Student: The target is a WYL domain-containing protein from Oscillospiraceae.

Target sequence: MSEPTHKKLRIVKLLEILQQDTDLEHPLGTNELLIRLNELGFKADRHTMARDIDVLNSQGYEVMLVKSGKQNAYYIEDRSFSLPELKILIDAVQAASFITDKKSDELIQKIAALGGSHRVCTS

Starting binder: MSKVAKKLRRLMRKEAKEFAKENPPAAVRLARALMKTLLEIYDIQVEERGLNEKEEEKLLEETLKNFKKHLKKIKKLYNQ

Here is the predicted structure of the unmutated complex.
């Protein structure tokens, strides 16, 4: 129904593709990413995808741009952290007292998202 | 950025670089995430509390101690 709802879902699916299928050794080219989004029913061009990647990076993801031959390619350096890895990050946040509960919770939620969609921890 | 905040970044980057020489890539990736996280917390605390230079120096020492402590935990996680 609304354009913002479809945009949010497209960005989530783009993130899933990057997390599941890319790393430094296996970046995906711009055209391949656009093909995959189109197969999922999203209309996107390279400008739309670049804006989506800017949004992801503004949220603390590390989607990296590299040259692959003559076209741009992307990978995400911020792969899913395991639960033990996330626990170390969360423990470090909790050891750093004297921030507001709201800011602490926001930061912990950002860290939990680093575990990927199947590892989100609400506490 | 304050003089103390620049000093903290320099010291933590030095610690992370030294950590990277002795630890596997996965541990280094986690250590860099830890560094980014703790620097964000430092900046939030300085801003929200309105810290003066003396208070920033104390927070720097606490942040660096926290970083070093958790680098040891990362090393233990990957050194089985």

Tutor: All structures and binding effects discussed here are computed predictions, not measurements.

Student: What do the binder replacements K6->R, L38->M, E62->K and K72->R do? Only L38 has a steady partner, target A92.

Tutor: They are predicted to be advantageous, and the variant becomes the baseline. M38 only grazes A92, K62 brushes target S97, and neither arginine makes steady contact. These contacts don't explain the gain.

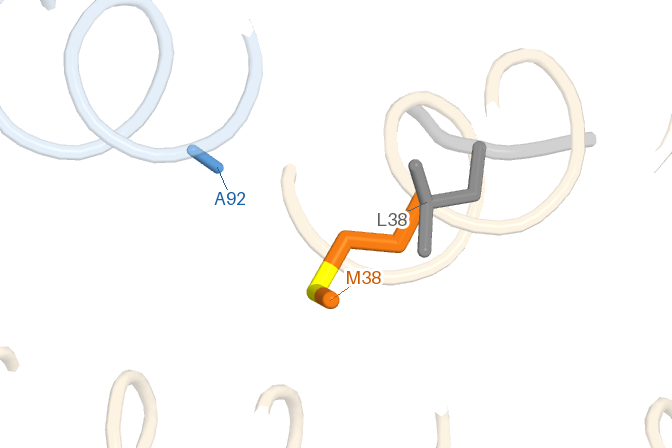
L38->M beside target A92, with the old side chain gray, the new one orange and target residues blue. Each close-up shows one of several predicted models, with close polar atoms joined by dashes; the text goes by what most predictions agree on, which may be fewer bonds.

Student: What about E40->D and Y78->H? E40 meets target L107 and forms a salt bridge with K110, while Y78 hydrogen-bonds to target Q20 and E85.

Tutor: The pair is predicted to be neutral, so the baseline stays. H78 retains hydrogen bonds to both partners. The shorter D40 hardly reaches its own, suggesting the salt bridge is dispensable.

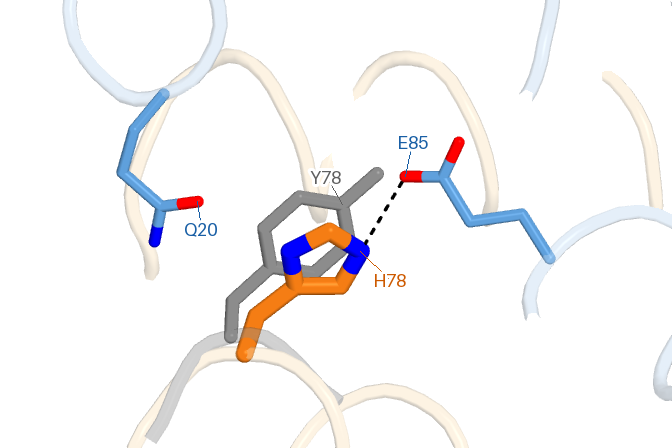
Y78->H with target Q20 and E85.

Student: And A33->M, T37->I, Q45->A and R49->Q, all in helix 2? A33 lies against target F81 and L89, and T37 grazes L89, V93 and I111. Q45 touches target I99 and hydrogen-bonds to the S97 backbone, while R49 rests on F98.

Tutor: Computed binding goes up, and all four carry forward. M33 additionally reaches target L114, I37 settles against L89 and I111, A45 meets F98, and Q49 hydrogen-bonds to the F98 backbone. Fuller coverage of this hydrophobic surface probably helps, though no replacement is isolated.

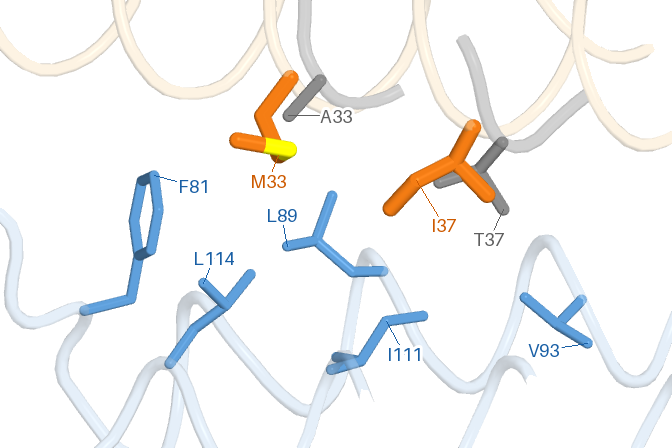
A33->M and T37->I with target F81, L89, V93, I111 and L114.

Student: What happens with A26->Y and I37->W? A26 touches target Q20 and shares a backbone hydrogen bond with it, and I37 contacts L89 and I111.

Tutor: This variant is predicted to bind much more weakly. Y26 loses Q20, and W37 leaves L89 to lie against target L107, K110 and I111. Either ring may be too bulky for its site.

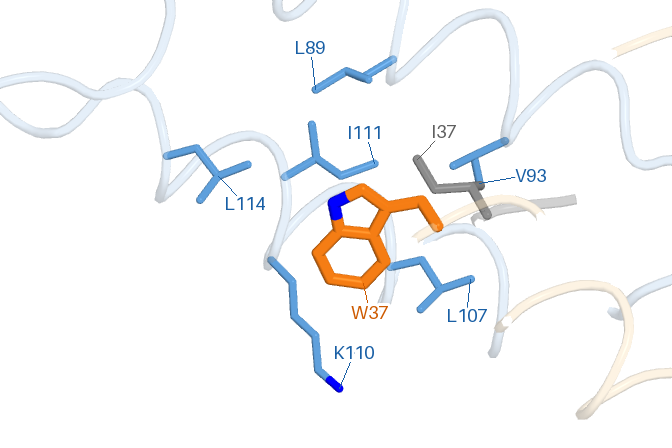
I37->W with target L89, L107, K110 and I111.

Student: How about K17->E, I44->E, A45->E and K62->E? K17 has no steady partner, I44 touches target I99 and K103, and A45 and K62 meet target F98.

Tutor: They are predicted to diminish binding. E44 forms a salt bridge with K103 but loses I99, E45 stays on F98, and E62 only skims it. Burying carboxylates beside these nonpolar residues may cost more than the bridge repays.

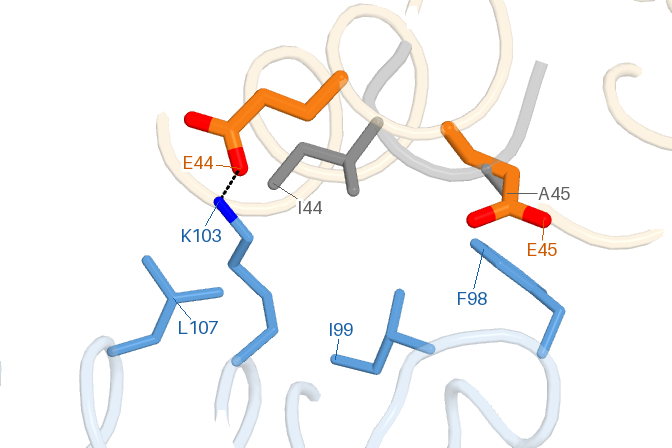
I44->E and A45->E with target F98, I99 and K103.

Student: Take R29->K, E40->A, E48->Y and L59->N. R29 lies on target F81 and hydrogen-bonds to the R79 backbone. E40 and E48 pair with target K110 and K103, and L59 touches F98.

Tutor: The set is predicted to be strongly deleterious. K29 keeps F81 but trades the hydrogen bond for a salt bridge with target D78. A40 and Y48 lose contact, while N59 stays on F98. The combined loss of polar interactions may be responsible.

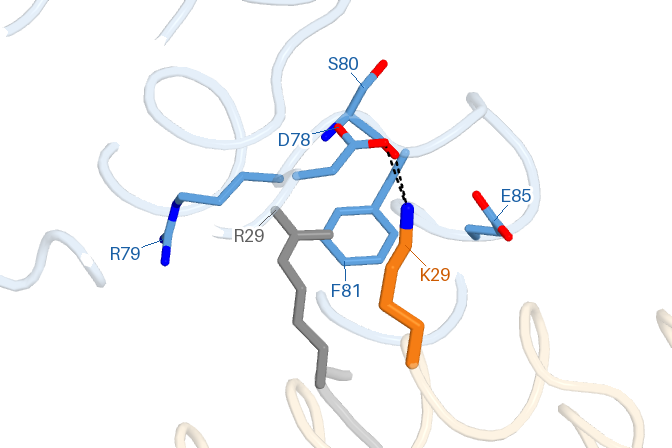
R29->K with target D78, R79 and F81.

Student: What of A26->T, A27->V, L34->Y and I74->V? A26 meets target Q20, A27 has no steady partner, L34 touches target L89, and I74 touches I88.

Tutor: Computed binding goes down sharply. Y34 keeps L89 and adds target A92, but T26, V27 and V74 make no steady contact. Crowding at 26 or thinner coverage of I88 could contribute.

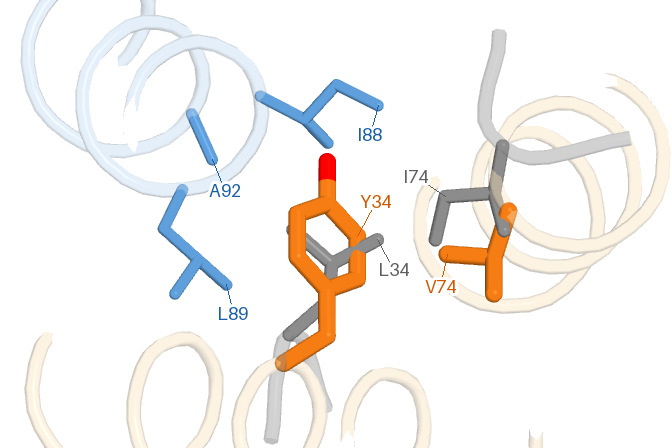
L34->Y and I74->V with target I88, L89 and A92.

Student: Consider R29->E, E40->I, I41->V and I44->L. R29 holds target R79 and F81, and E40 meets L107 and K110. I41 nestles among target V93, A96, F98, I99 and L107, and I44 touches I99 and K103.

Tutor: These are predicted to be very damaging. E29 loses contact, V41 retains only I99, and I40 and L44 merely brush the target. The charge reversal at 29, near acidic target D78, is one plausible cause.

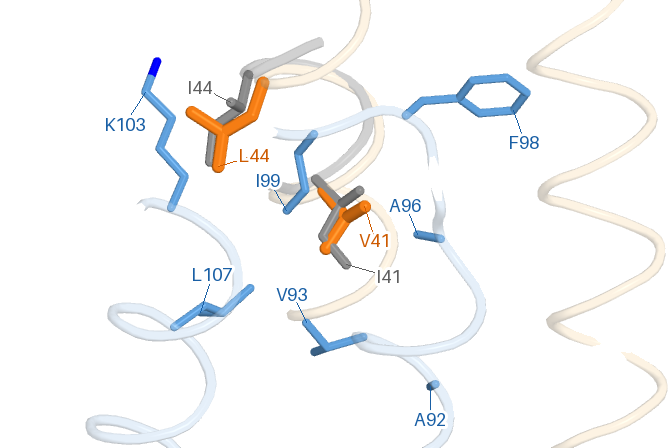
I41->V and I44->L with target V93, A96, F98, I99, K103 and L107.

Student: And P24->V, I37->A, I41->V and K62->Q? P24, in a loop, grazes target Q20 and D21. I37 contacts target L89 and I111, I41 spans V93 to L107, and K62 meets F98.

Tutor: Binding is predicted to be weaker. V24 makes no steady contact, A37 only skims the surface, V41 loses L107, and Q62 keeps F98. Shrinking side chains on adjacent helical turns may leave the interface underfilled.

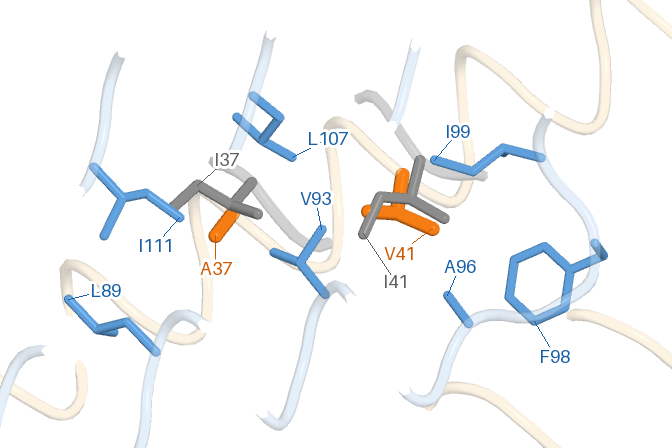
I41->V and I37->A with target L89, V93, L107 and I111.

Student: What follows from A26->I, L30->I, M33->L and K73->I? A26 meets target Q20, and K73 grazes I88. L30 and M33 both cover target F81 and L89, also reaching E85 and L114 respectively.

Tutor: They are predicted to diminish binding greatly. The binder has no reliable placement, so contacts cannot explain the result. Position 26 is again enlarged, though never alone.

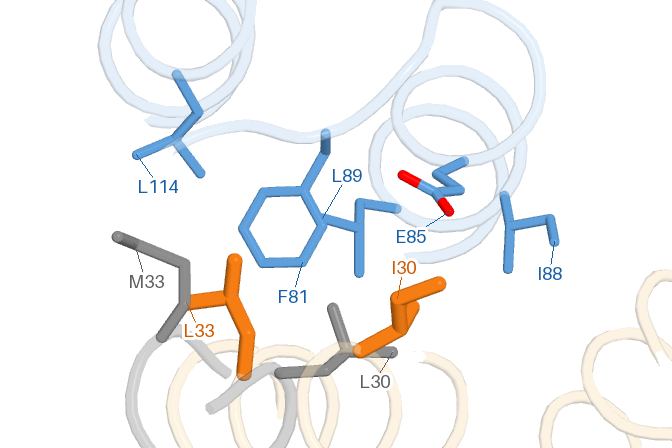
L30->I and M33->L with target F81, E85, L89 and L114.

Student: How about P24->F, R29->K, L30->I and N66->S? P24 grazes target Q20 and D21, and N66 grazes A95. R29 holds target R79 and F81, while L30 touches F81, E85 and L89.

Tutor: This combination is predicted to be deleterious. I30 keeps the leucine's partners, but F24, K29 and S66 have no steady ones. Losing the arginine's hold is a possible reason.

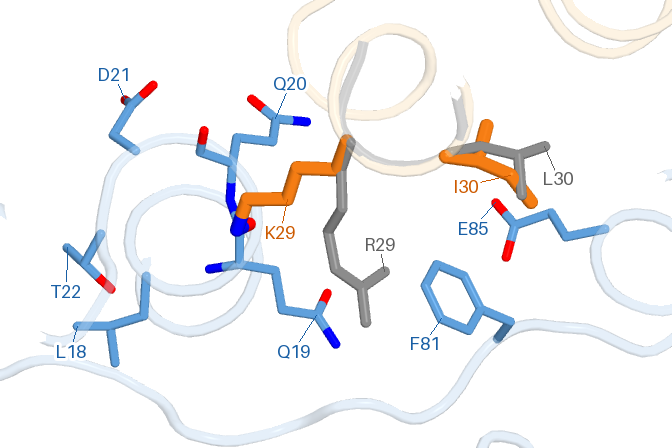
R29->K and L30->I with target Q20, D21, F81 and E85, the old binder laid onto the new pose.

Student: What about just E18->K and I41->V? E18 has no steady partner, and I41 contacts target V93, A96, F98, I99 and L107.

Tutor: Both are predicted to be tolerated, with no clear gain, so the baseline stands. K18 stays off the target, and V41 keeps only F98 and I99. Valine seems sufficient here, so the earlier losses involving it probably depend on the accompanying replacements.

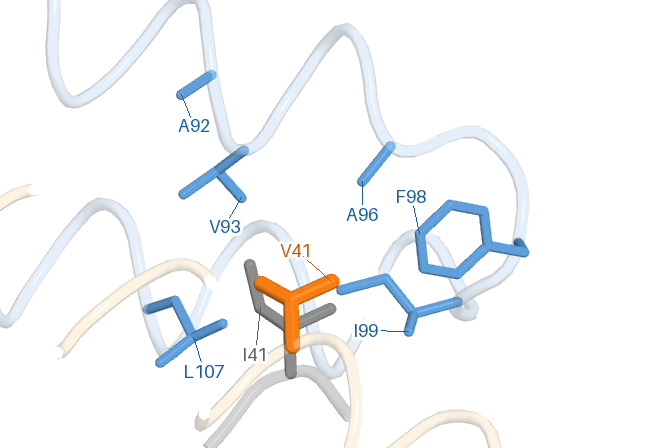
I41->V with target V93, A96, F98, I99 and L107.

Student: And R29->F with K62->M? R29 holds the target's R79 backbone and F81, while K62 meets F98.

Tutor: Computed binding goes down. The binder shifts, with F29 against target V12, L15, E16 and F81, while M62 keeps F98. Phenylalanine cannot supply the arginine's hydrogen bond, which may help position the binder.

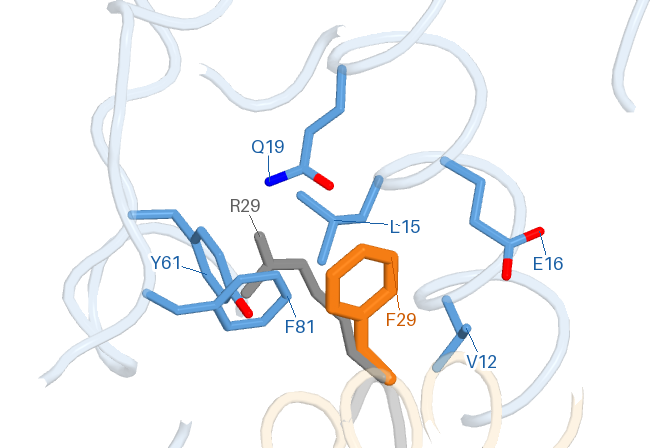
R29->F with target V12, L15, E16 and F81, the old binder laid onto the new pose.

Student: What do I37->L, I41->M, L59->E and K62->D do? The isoleucines cover the hydrophobic surface including target L89, V93 and I111, and L59 and K62 touch target F98.

Tutor: They are predicted to be damaging. L37, M41 and E59 preserve their partners, while D62 loses F98. As with the earlier glutamates, negative charge near that ring may be unfavorable.

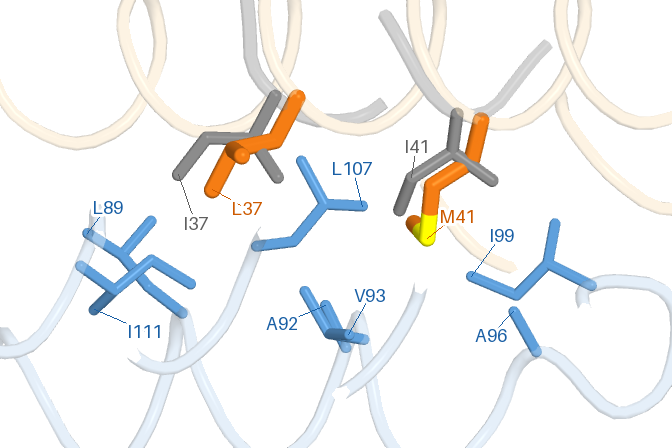
I41->M and I37->L with target L89, V93, L107 and I111.

Student: Take P24->D, R29->K, E40->D and A45->F. P24 grazes target Q20 and D21, R29 holds R79 and F81, E40 meets L107 and K110, and A45 touches F98.

Tutor: The variant is predicted to bind far more weakly. D24 and D40 lose contact, F45 stays on F98, and K29 keeps F81 without the hydrogen bond. Since D40 is tolerated in an earlier variant, the other replacements are likelier causes.

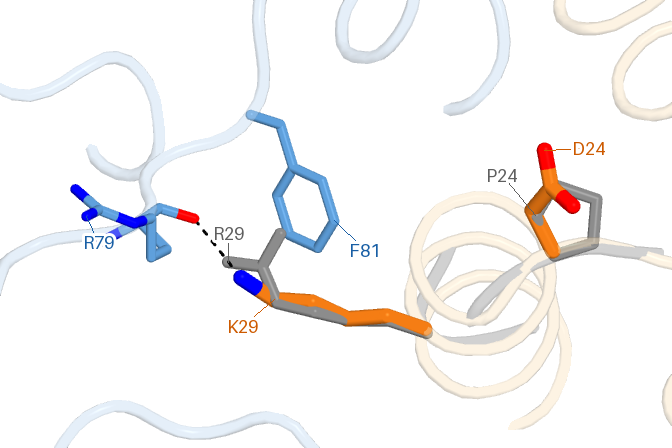
R29->K and P24->D with target R79 and F81, the old binder laid onto the new pose.

Student: What of M12->L, I37->T, A45->G and Q49->R? M12 has no steady partner, I37 contacts target L89 and I111, A45 touches F98, and Q49 hydrogen-bonds to its backbone.

Tutor: Computed binding is about unchanged, as is the baseline. L12 stays off the target, and T37 and G45 touch it only lightly. R49 both hydrogen-bonds to F98 and rests on it, and binder E48 gains hydrogen bonds to target T100, perhaps compensating. Binder A26 loses target Q20, so that contact appears nonessential.

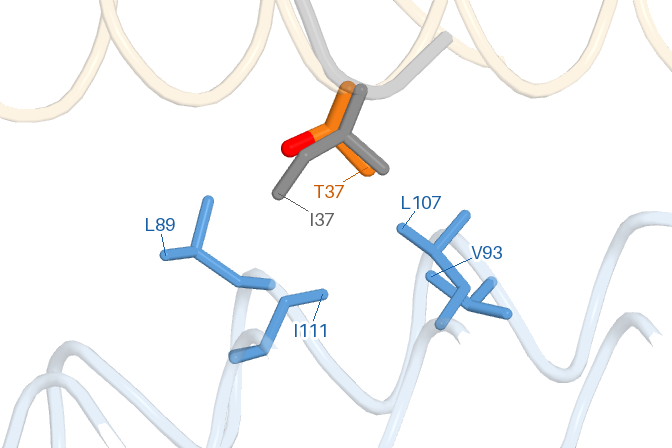
I37->T with target L89, V93, L107 and I111.

Student: How about A45->N and K62->H, where both old residues touch target F98?

Tutor: The pair is predicted to diminish binding. N45 keeps F98, but H62 and binder I41 lose it. A larger polar group at 45 may disturb packing around the ring.

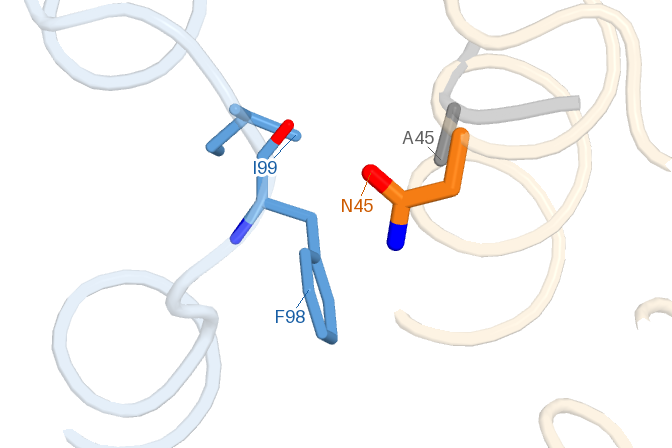
A45->N with target F98 and I99.

Student: And L39->M with N66->I? L39 has no steady partner, and N66 grazes target A95.

Tutor: These are predicted to boost binding, giving a new baseline. M39 makes no steady contact, whereas I66 lies against target A95, A96 and F98. Binder H70 and K73 also settle onto target I88, although binder K62 leaves F98. Replacing an amide with a hydrophobe at this nonpolar patch is the likelier cause, but it isn't isolated.

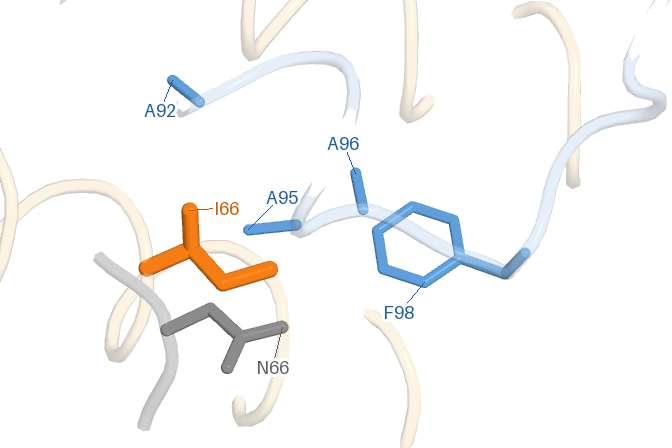
N66->I with target A92, A95, A96 and F98.

Student: Which design comes out best overall?

Tutor: That latest baseline, which is predicted to bind far more tightly than the start, with a confidently modelled interface.

Its sequence is: MSKVARKLRRLMRKEAKEFAKENPPAAVRLARMLMKIMMEIYDIAVEEQGLNEKEEEKLLEKTLKIFKKHLRKIKKLYNQ

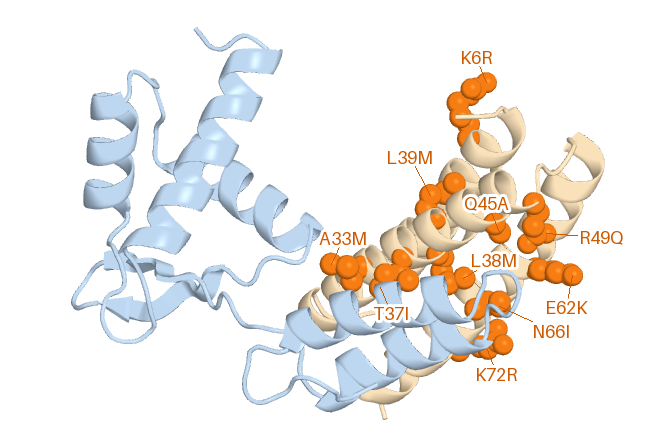
The final complex, with the target pale blue, the binder pale orange and side chains that differ from the start as orange spheres.

Student: So what does this target want from a binder?

Tutor: The predictions favor hydrophobic faces on helices 2 and 3. Binder L30, M33, L34 and I37 cover the patch formed by target F81, L89, I111 and L114. Binder I41 and I44 meet target I99, with valine tolerated at 41. Binder A45, L59 and I66 surround target F98, while I74 and L77 cover target I88.

Polar contacts complete the modelled interface. Binder R29 and Q49 hydrogen-bond to the target backbone at R79 and F98, binder H70 and K73 engage target D91, and binder Y78, or a histidine there, bonds to target E85.

The predictions favor keeping arginine at 29, alanine at 26 and a small residue at 45. They disfavor tryptophan at 37, shrinking 37 and 41 together, and acidic side chains around target F98. Each of these lessons is an inference from replacements made in combination.